# A minibinder against the C-terminal helix of an IS4 transposase

A glutamate near the end of the target's last helix stands out in this binding site: a charged side chain at the edge of a largely nonpolar surface. The target is an IS4 family transposase from Frankiaceae, possibly a single domain of it, and its partner is a 63-residue minibinder. All structures and outcomes described here are computed predictions, not laboratory measurements.

Target sequence: MSDLPGALLAAKAAGYDHVIVDGTVIETDRVRLPGPTPGVDLWWSAKAHNHGGNIQVVSAPDDGWPLWTSDVRPGREHDSTALRASGALPVPADWTTEVGEILTDLGYEGLRDQVTIPAKRAKGGGLTLDQQNHNRTHNPLRAVGERANALLKVTFRALRNVTLDPWKIGQITKAALVILHTEHGRTT

Starting binder: QLDFFFPLGNYSEEEQVELSQEAVDGYEVILELAGEYMDPEDREFIETRLEAHREFIRERLAQ

Modelled complex:
């Protein structure tokens, strides 16, 4: 199952009422290739404090099993930018009408019409009780997805520091996911 | 030999061949793109599992 709509269909069939999206940076050697911001290399990731590629990962809610990974985006892109550029959006209508939520952190605030983010306090104000309750429920559920990133990197040591052409990171990660699913007998 | 690749469960022989072929394709992509950059132990692990899947497929197709 190589595309996001297919992965979400399988997640629905497995009975999940949400999935988690988070980005992970696959670090690379220093690549001094200019990007659109003067003085900032294309592959530099402020998130990783290193050069790398951004991979968006969809994971299962129960234990963070990785369900889908995106094509690679330059490490300089924020998670919401990388998710838009991955071609994963809009979320299929069947998911939003029949299954439920895609949980993310605040790094996806620009996509809040399609994903569920934590409540953010307004300037000069605090969180309402409902917002506090939302975050108390949301944040632990979202955090489960961090396991997917770790599992991929532990399972395939090549993903932890890539010395080849960084544009190949996405293909390598997708291959790793297929192997992980096949060899564990688990796609969801 | 490959029993641990396919835990006891709900896969027909045809499904097992299809899954092994997907694993072969995945390992081949990893070796093509990253093989020259891997530590020898990681590369040997990948190559051993790739050959195990290839042998499994060959055995099933010979039946």
């Amino acid at each position: 199952m190589s595309d996001l709509p297919g992965a979400l269909l399988a997640a629905k069939a497995a009975g999940y009422d949400h999935v988690i999206v988070d980005g992970t940076v696959i670090e690379t050697d220093r690549v001094r290739l200019p990007g659109p911001t003067p003085g900032v290399d294309l592959w530099w990731s402020a998130k990783a404090h290193n050069h790398g590629g951004n991979i968006q990962v969809v994971s299962a809610p129960d234990d963070g099993w990785p369900l889908w990974t995106s094509d690679v985006r330059p490490g300089r892109e924020h998670d919401s930018t990388a998710l838009r550029a991955s071609g994963a959006l809009p979320v299929p209508a069947d998911w939003t009408t029949e299954v439920g939520e895609i949980l993310t952190d605040l790094g996806y605030e620009g996509l809040r019409d399609q994903v569920t983010i934590p409540a953010k306090r307004a300037k000069g104000g605090g969180l309402t009780l409902d917002q506090q309750n939302h975050n108390r429920t949301h944040n632990p559920l979202r955090a489960v997805g961090e396991r997917a990133n770790a599992l991929l990197k532990v399972t395939f040591r090549a993903l932890r520091n890539v010395t080849l052409d960084p544009w190949k990171i996405g293909q390598i990660t997708k291959a790793a996911l297929v192997i992980l699913h096949t060899e564990h007998g688990r796609t969801t | 030999q490959l029993d641990f690749f396919f835990p006891l469960g709900n896969y027909s022989e045809e499904e097992q061949v299809e899954l092994s072929q997907e694993a072969v394709d995945g390992y081949e992509v990893i070796l093509e793109l990253a093989g020259e950059y891997m530590d020898p132990e990681d590369r040997e692990f990948i190559e051993t599992r790739l050959e195990a899947h290839r042998e499994f497929i060959r055995e099933r197709l010979a039946q």

At the start, that glutamate, Glu183, forms a salt bridge with binder Arg49 and hydrogen bonds with binder Tyr27 and His53. The binder's first helix lies along target Ile172, Ala175, Ile179 and Thr182, while its N-terminal loop reaches target His184 and Gly185. Each design is made from, and compared with, the parent sequence, meaning the best one so far.

## Design 1: L19I

Leu19, in the binder's first helix, only grazes target Thr182. With L19I introduced, the predicted affinity falls, and no reliable binding pose emerges. Isoleucine branches close to the backbone, which may suit this helical position less well.

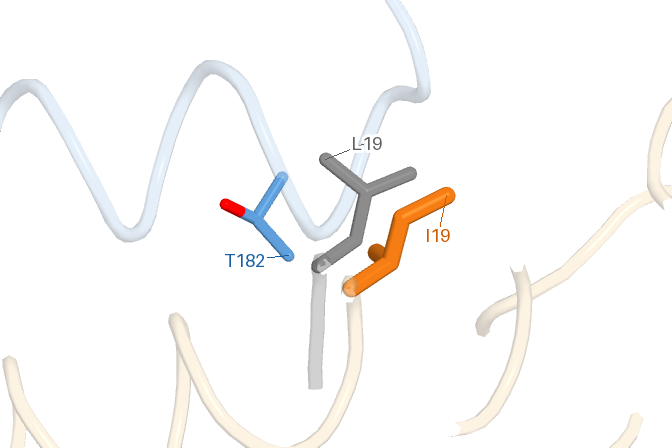
L19I beside target Thr182, with the old side chain in gray, the new one in orange and the target in blue. In every panel, a dashed line is a polar contact in that particular model; the text follows the consensus of the predictions, so the two can differ.

## Design 2: A34E+D42W

Binder Ala34, in the first helix, rests against target Leu164, and Asp42, in the second, forms a salt bridge with target Arg157. The A34E+D42W variant is predicted to bind worse. Its placement is uncertain, but either a new charge near a leucine or the removal of an ion pair could be responsible.

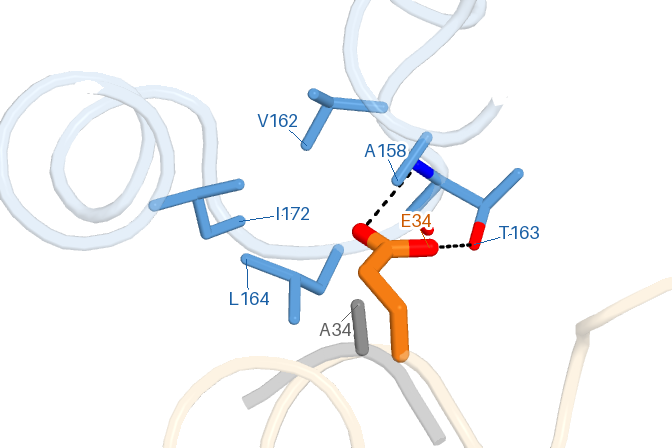
A34E with target Ala158, Val162, Thr163, Leu164 and Ile172.

## Design 3: D3T+L19M

Asp3, in the binder's loop, has no lasting contact, and Leu19 just reaches target Thr182. In terms of predicted binding, D3T+L19M improves on the parent sequence, and both mutations are carried forward. Met19 packs against Thr182, while Thr3 stays free. The reach of an unbranched side chain is a plausible cause, although the mutations are not tested separately.

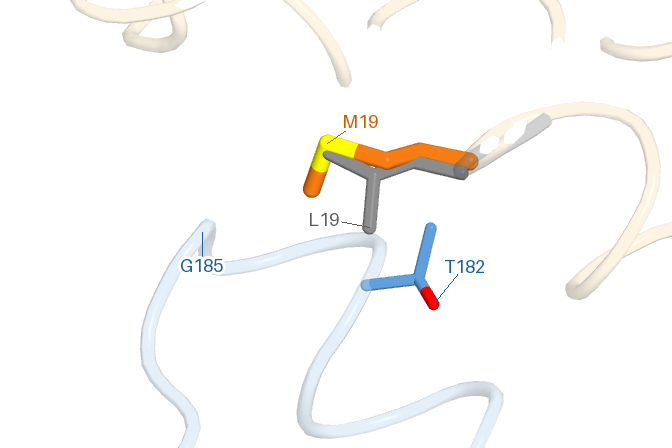
L19M with target Thr182 and Gly185.

## Design 4: F6W

Phe6, in the binder's loop, has no persistent partner on the target. With F6W introduced, the computed affinity holds about steady, and the parent sequence stays. Trp6 lies against target His184 and Gly185, so added contact need not bring a predicted gain.

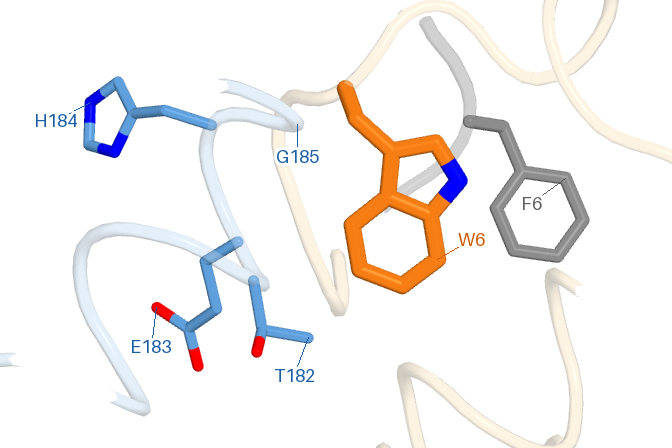
F6W with target Thr182, Glu183, His184 and Gly185, the old binder superimposed on the new pose.

## Design 5: A23S+Y37I

In the binder's first helix, Ala23 brushes target Ile179 and Thr182, and Tyr37 leans on target Leu164. The A23S+Y37I variant is predicted to bind far worse and cannot be placed with confidence. A hydroxyl beside Ile179 or the loss of the ring over Leu164 might each be costly; this design cannot tell them apart.

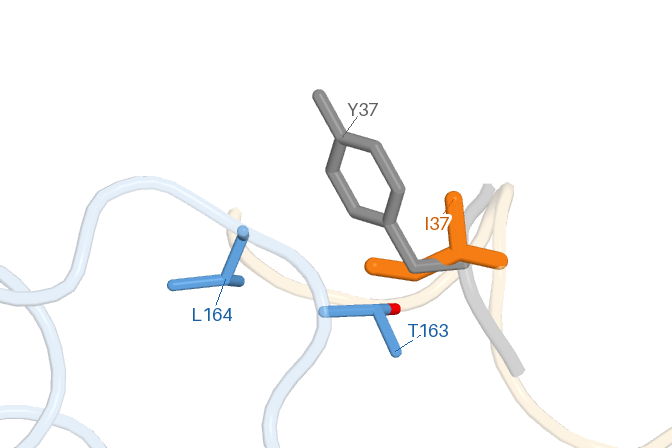
Y37I with target Thr163 and Leu164.

## Design 6: N10K+F45Y

Binder Asn10, in the loop, makes no stable contact, and Phe45, in the second helix, skims target Thr155. For modelled binding, N10K+F45Y is a step forward, and both mutations join the parent sequence. Lys10 hydrogen bonds to the backbone of target Gly185, Tyr45 has no regular partner, and the backbone of binder Met19 gains a hydrogen bond to target Thr182. These bonds may secure the target's tail, though neither mutation can be credited alone.

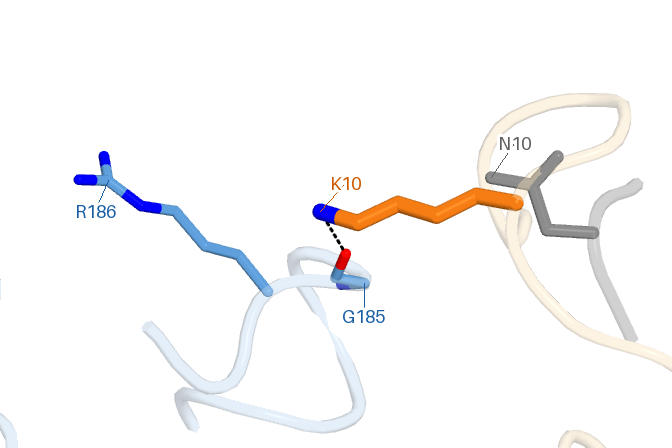
N10K with target Gly185 and Arg186.

## Design 7: D25A

Asp25 sits in the binder's first helix, clear of the target. With D25A introduced, the predicted affinity is essentially unchanged, and the mutation is not kept. Alanine makes no contact either, consistent with a position outside the interface.

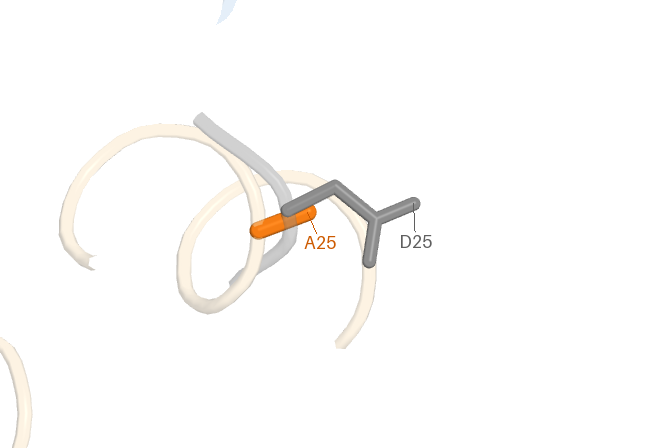
D25A, with no target residue near enough to be drawn.

## Design 8: Y11K+A34G

Binder Tyr11, in the loop, lies against target Gly185 and hydrogen bonds to its backbone, while binder Ala34 lightly meets target Leu164 and Ile172. The Y11K+A34G variant is expected to bind worse. Lys11 finds no lasting partner, Gly34 only grazes Leu164, and binder Ile30 loses its packing against target Phe156. The cost could come from the missing ring, from glycine loosening the helix, or from both.

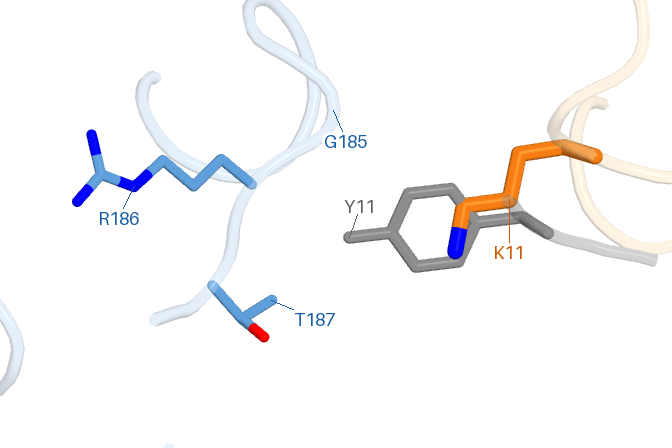
Y11K with target Gly185, Arg186 and Thr187.

## Design 9: S20E

Ser20, in the binder's first helix, makes marginal contact with target Thr182. In terms of predicted binding, S20E is an improvement, and this design becomes the parent sequence. Glu20 packs against Thr182, and binder Tyr11 gains a hydrogen bond to the backbone of target Thr187, which binder Met19 now also touches. Binder His53 gains packing against target Glu183 as Tyr27 loses it. No new salt bridge appears, so the longer side chain may help by adjusting the overall fit.

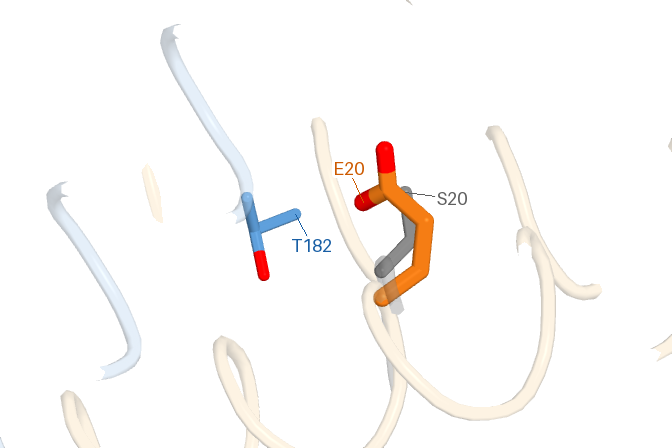
S20E with target Thr182.

## Design 10: F5Q+P7S

In the binder's loop, Phe5 shares a main-chain hydrogen bond with target Gly185, and Pro7 rests on the same glycine. With F5Q+P7S introduced, the computed affinity falls sharply. Gln5 scarcely reaches Gly185, and Ser7 disengages. Binder Leu2 replaces Phe4 against target Glu183, while binder Met19 and Glu20 lose their packing on target Thr187 and Thr182, respectively. Such widespread changes suggest that the aromatic ring, the rigid proline or both help to shape the loop.

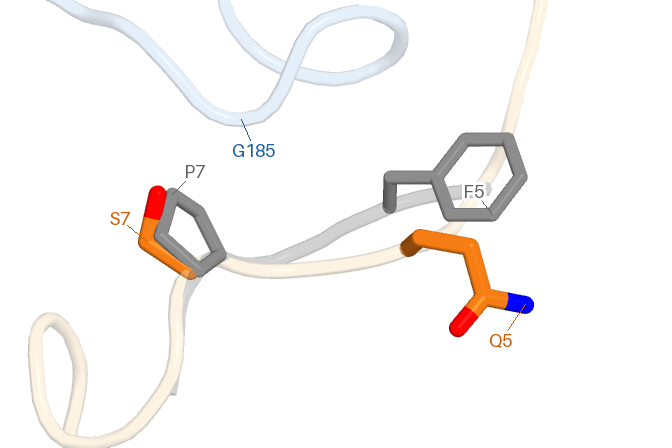
F5Q+P7S with target Gly185.

## Design 11: A23S+V29T

Along the binder's first helix, Ala23 now sits against target Ile179 and Thr182, and Val29 against target Ala175. The A23S+V29T variant is predicted to bind far worse. Ser23 keeps only Thr182, Thr29 merely brushes target Gln171 and Ala175, and binder Phe5 loses its main-chain bond to target Gly185. Both mutations bring a hydroxyl to nonpolar surface, where it probably gives up water without compensation.

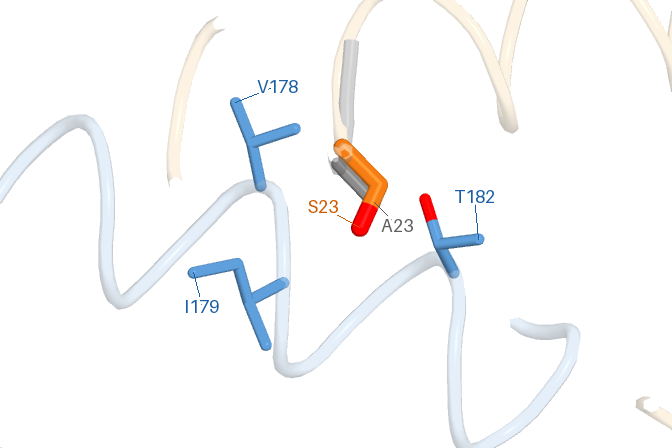
A23S with target Val178, Ile179 and Thr182.

## Design 12: F6W+E55Q

Binder Phe6 now touches target Gly185, whereas Glu55, in the second helix, has no persistent contact. For modelled binding, F6W+E55Q is neither a gain nor a loss, and the parent sequence stands. Trp6 spans target Thr182 and Gly185, Gln55 remains free, and the main-chain bond between binder Phe5 and Gly185 is lost. The extra packing may offset that loss.

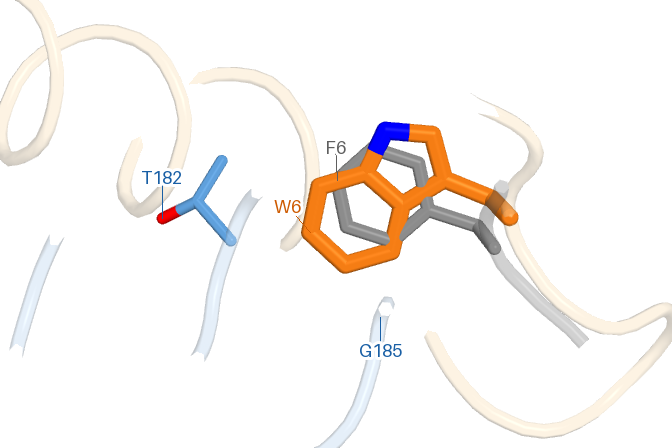
F6W with target Thr182 and Gly185.

## Design 13: T3P+A23S

Thr3, in the binder's loop, has no regular partner, while Ala23 nestles against target Ile179 and Thr182. With T3P+A23S introduced, the predicted affinity drops steeply, leaving no dependable pose to inspect. Suspicion falls on the serine, shared with designs 5 and 11, although proline could also distort the loop.

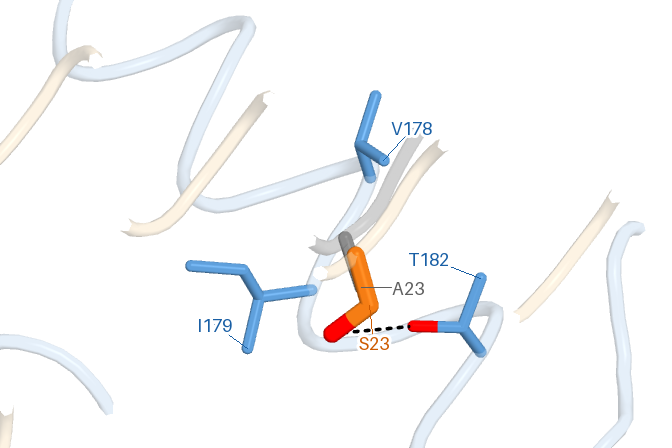
A23S near target Val178, Ile179 and Thr182.

## Design 14: Y11F+Y27F

Binder Tyr11 lies on target Gly185 and hydrogen bonds to Thr187; binder Tyr27 lies on target Ile179 and hydrogen bonds to Glu183. The Y11F+Y27F variant is predicted to bind about as well and is not carried forward. Those hydrogen bonds vanish, but Phe11 packs against Gly185 and Thr187, and Phe27 against Ile179. The rings appear to matter more than their hydroxyls.

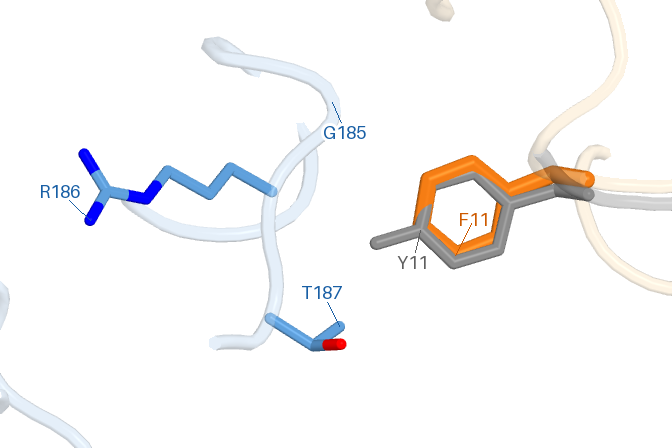
Y11F with target Gly185, Arg186 and Thr187.

## Design 15: A23S

Here the only change is at binder Ala23, which contacts target Ile179 and Thr182. In terms of predicted binding, A23S is a large step backward, and the complex has no well-defined pose. The serine alone is therefore enough for a loss like those in the paired designs that contain it. Its polarity and weaker helix preference are both plausible causes.

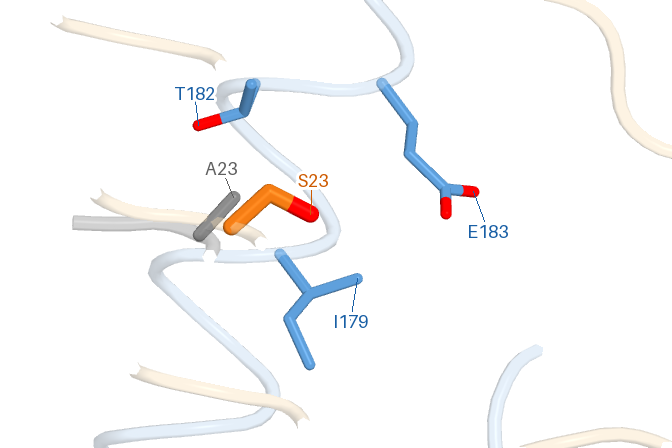
A23S with target Ile179, Thr182 and Glu183.

## Design 16: A23G

This mutation removes the methyl group that binder Ala23 presents to target Ile179 and Thr182. With A23G introduced, the computed affinity falls greatly, and the binder's placement is unresolved. Glycine has no hydroxyl, so a buried polar group cannot be the common explanation. More likely, both glycine and serine lack alanine's combination of nonpolar packing and helix stabilization.

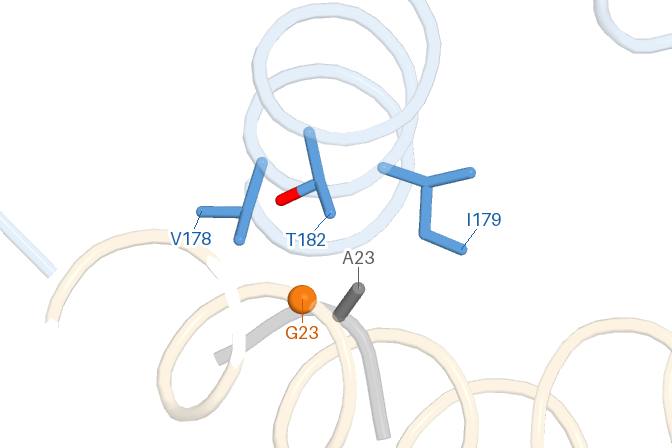
A23G with target Val178, Ile179 and Thr182.

## The resulting binder

The best sequence overall is design 9, which carries D3T+N10K+L19M+S20E+F45Y. It is predicted to bind far better than the starting binder, and its interface is modelled with confidence.

Final binder: QLTFFFPLGKYSEEEQVEMEQEAVDGYEVILELAGEYMDPEDREYIETRLEAHREFIRERLAQ

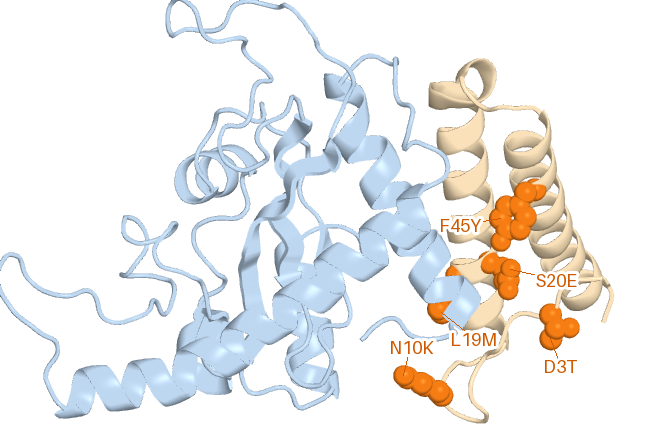
The whole final complex, with the target in pale blue, the binder in pale orange and the side chains that differ from the start as orange spheres.

## What this target wants from a binder

The predictions favor a binder helix with a nonpolar face against the target's last helix. The clearest preference is for alanine at binder position 23, against target Ile179 and Thr182. Binder Val29 and Ile30 cover target Ala175, Leu33 meets target Lys168, Gln171 and Ile172, and Tyr37 reaches target Leu164. Beside target Thr182, long, flexible side chains are favored: glutamate at binder position 20 and probably methionine at 19.

Target Glu183 is held by binder Arg49 and His53, though neither is tested by mutation. The target's tail is covered by a binder loop rich in rings, from Phe4 through Pro7 and on to Tyr11. At binder positions 11 and 27, phenylalanines serve about as well as tyrosines. Binder Thr3, Lys10 and Tyr45 each arrived alongside another mutation and have no steady contact in the final complex, so their value is uncertain.

The predictions weigh strongly against serine or glycine at binder position 23, and plainly against isoleucine at 19. Paired mutations argue, less conclusively, against stripping rings from the loop, putting polar groups on the nonpolar face or replacing binder Ala34. Enlarging binder Phe6 to tryptophan adds contact but no predicted affinity.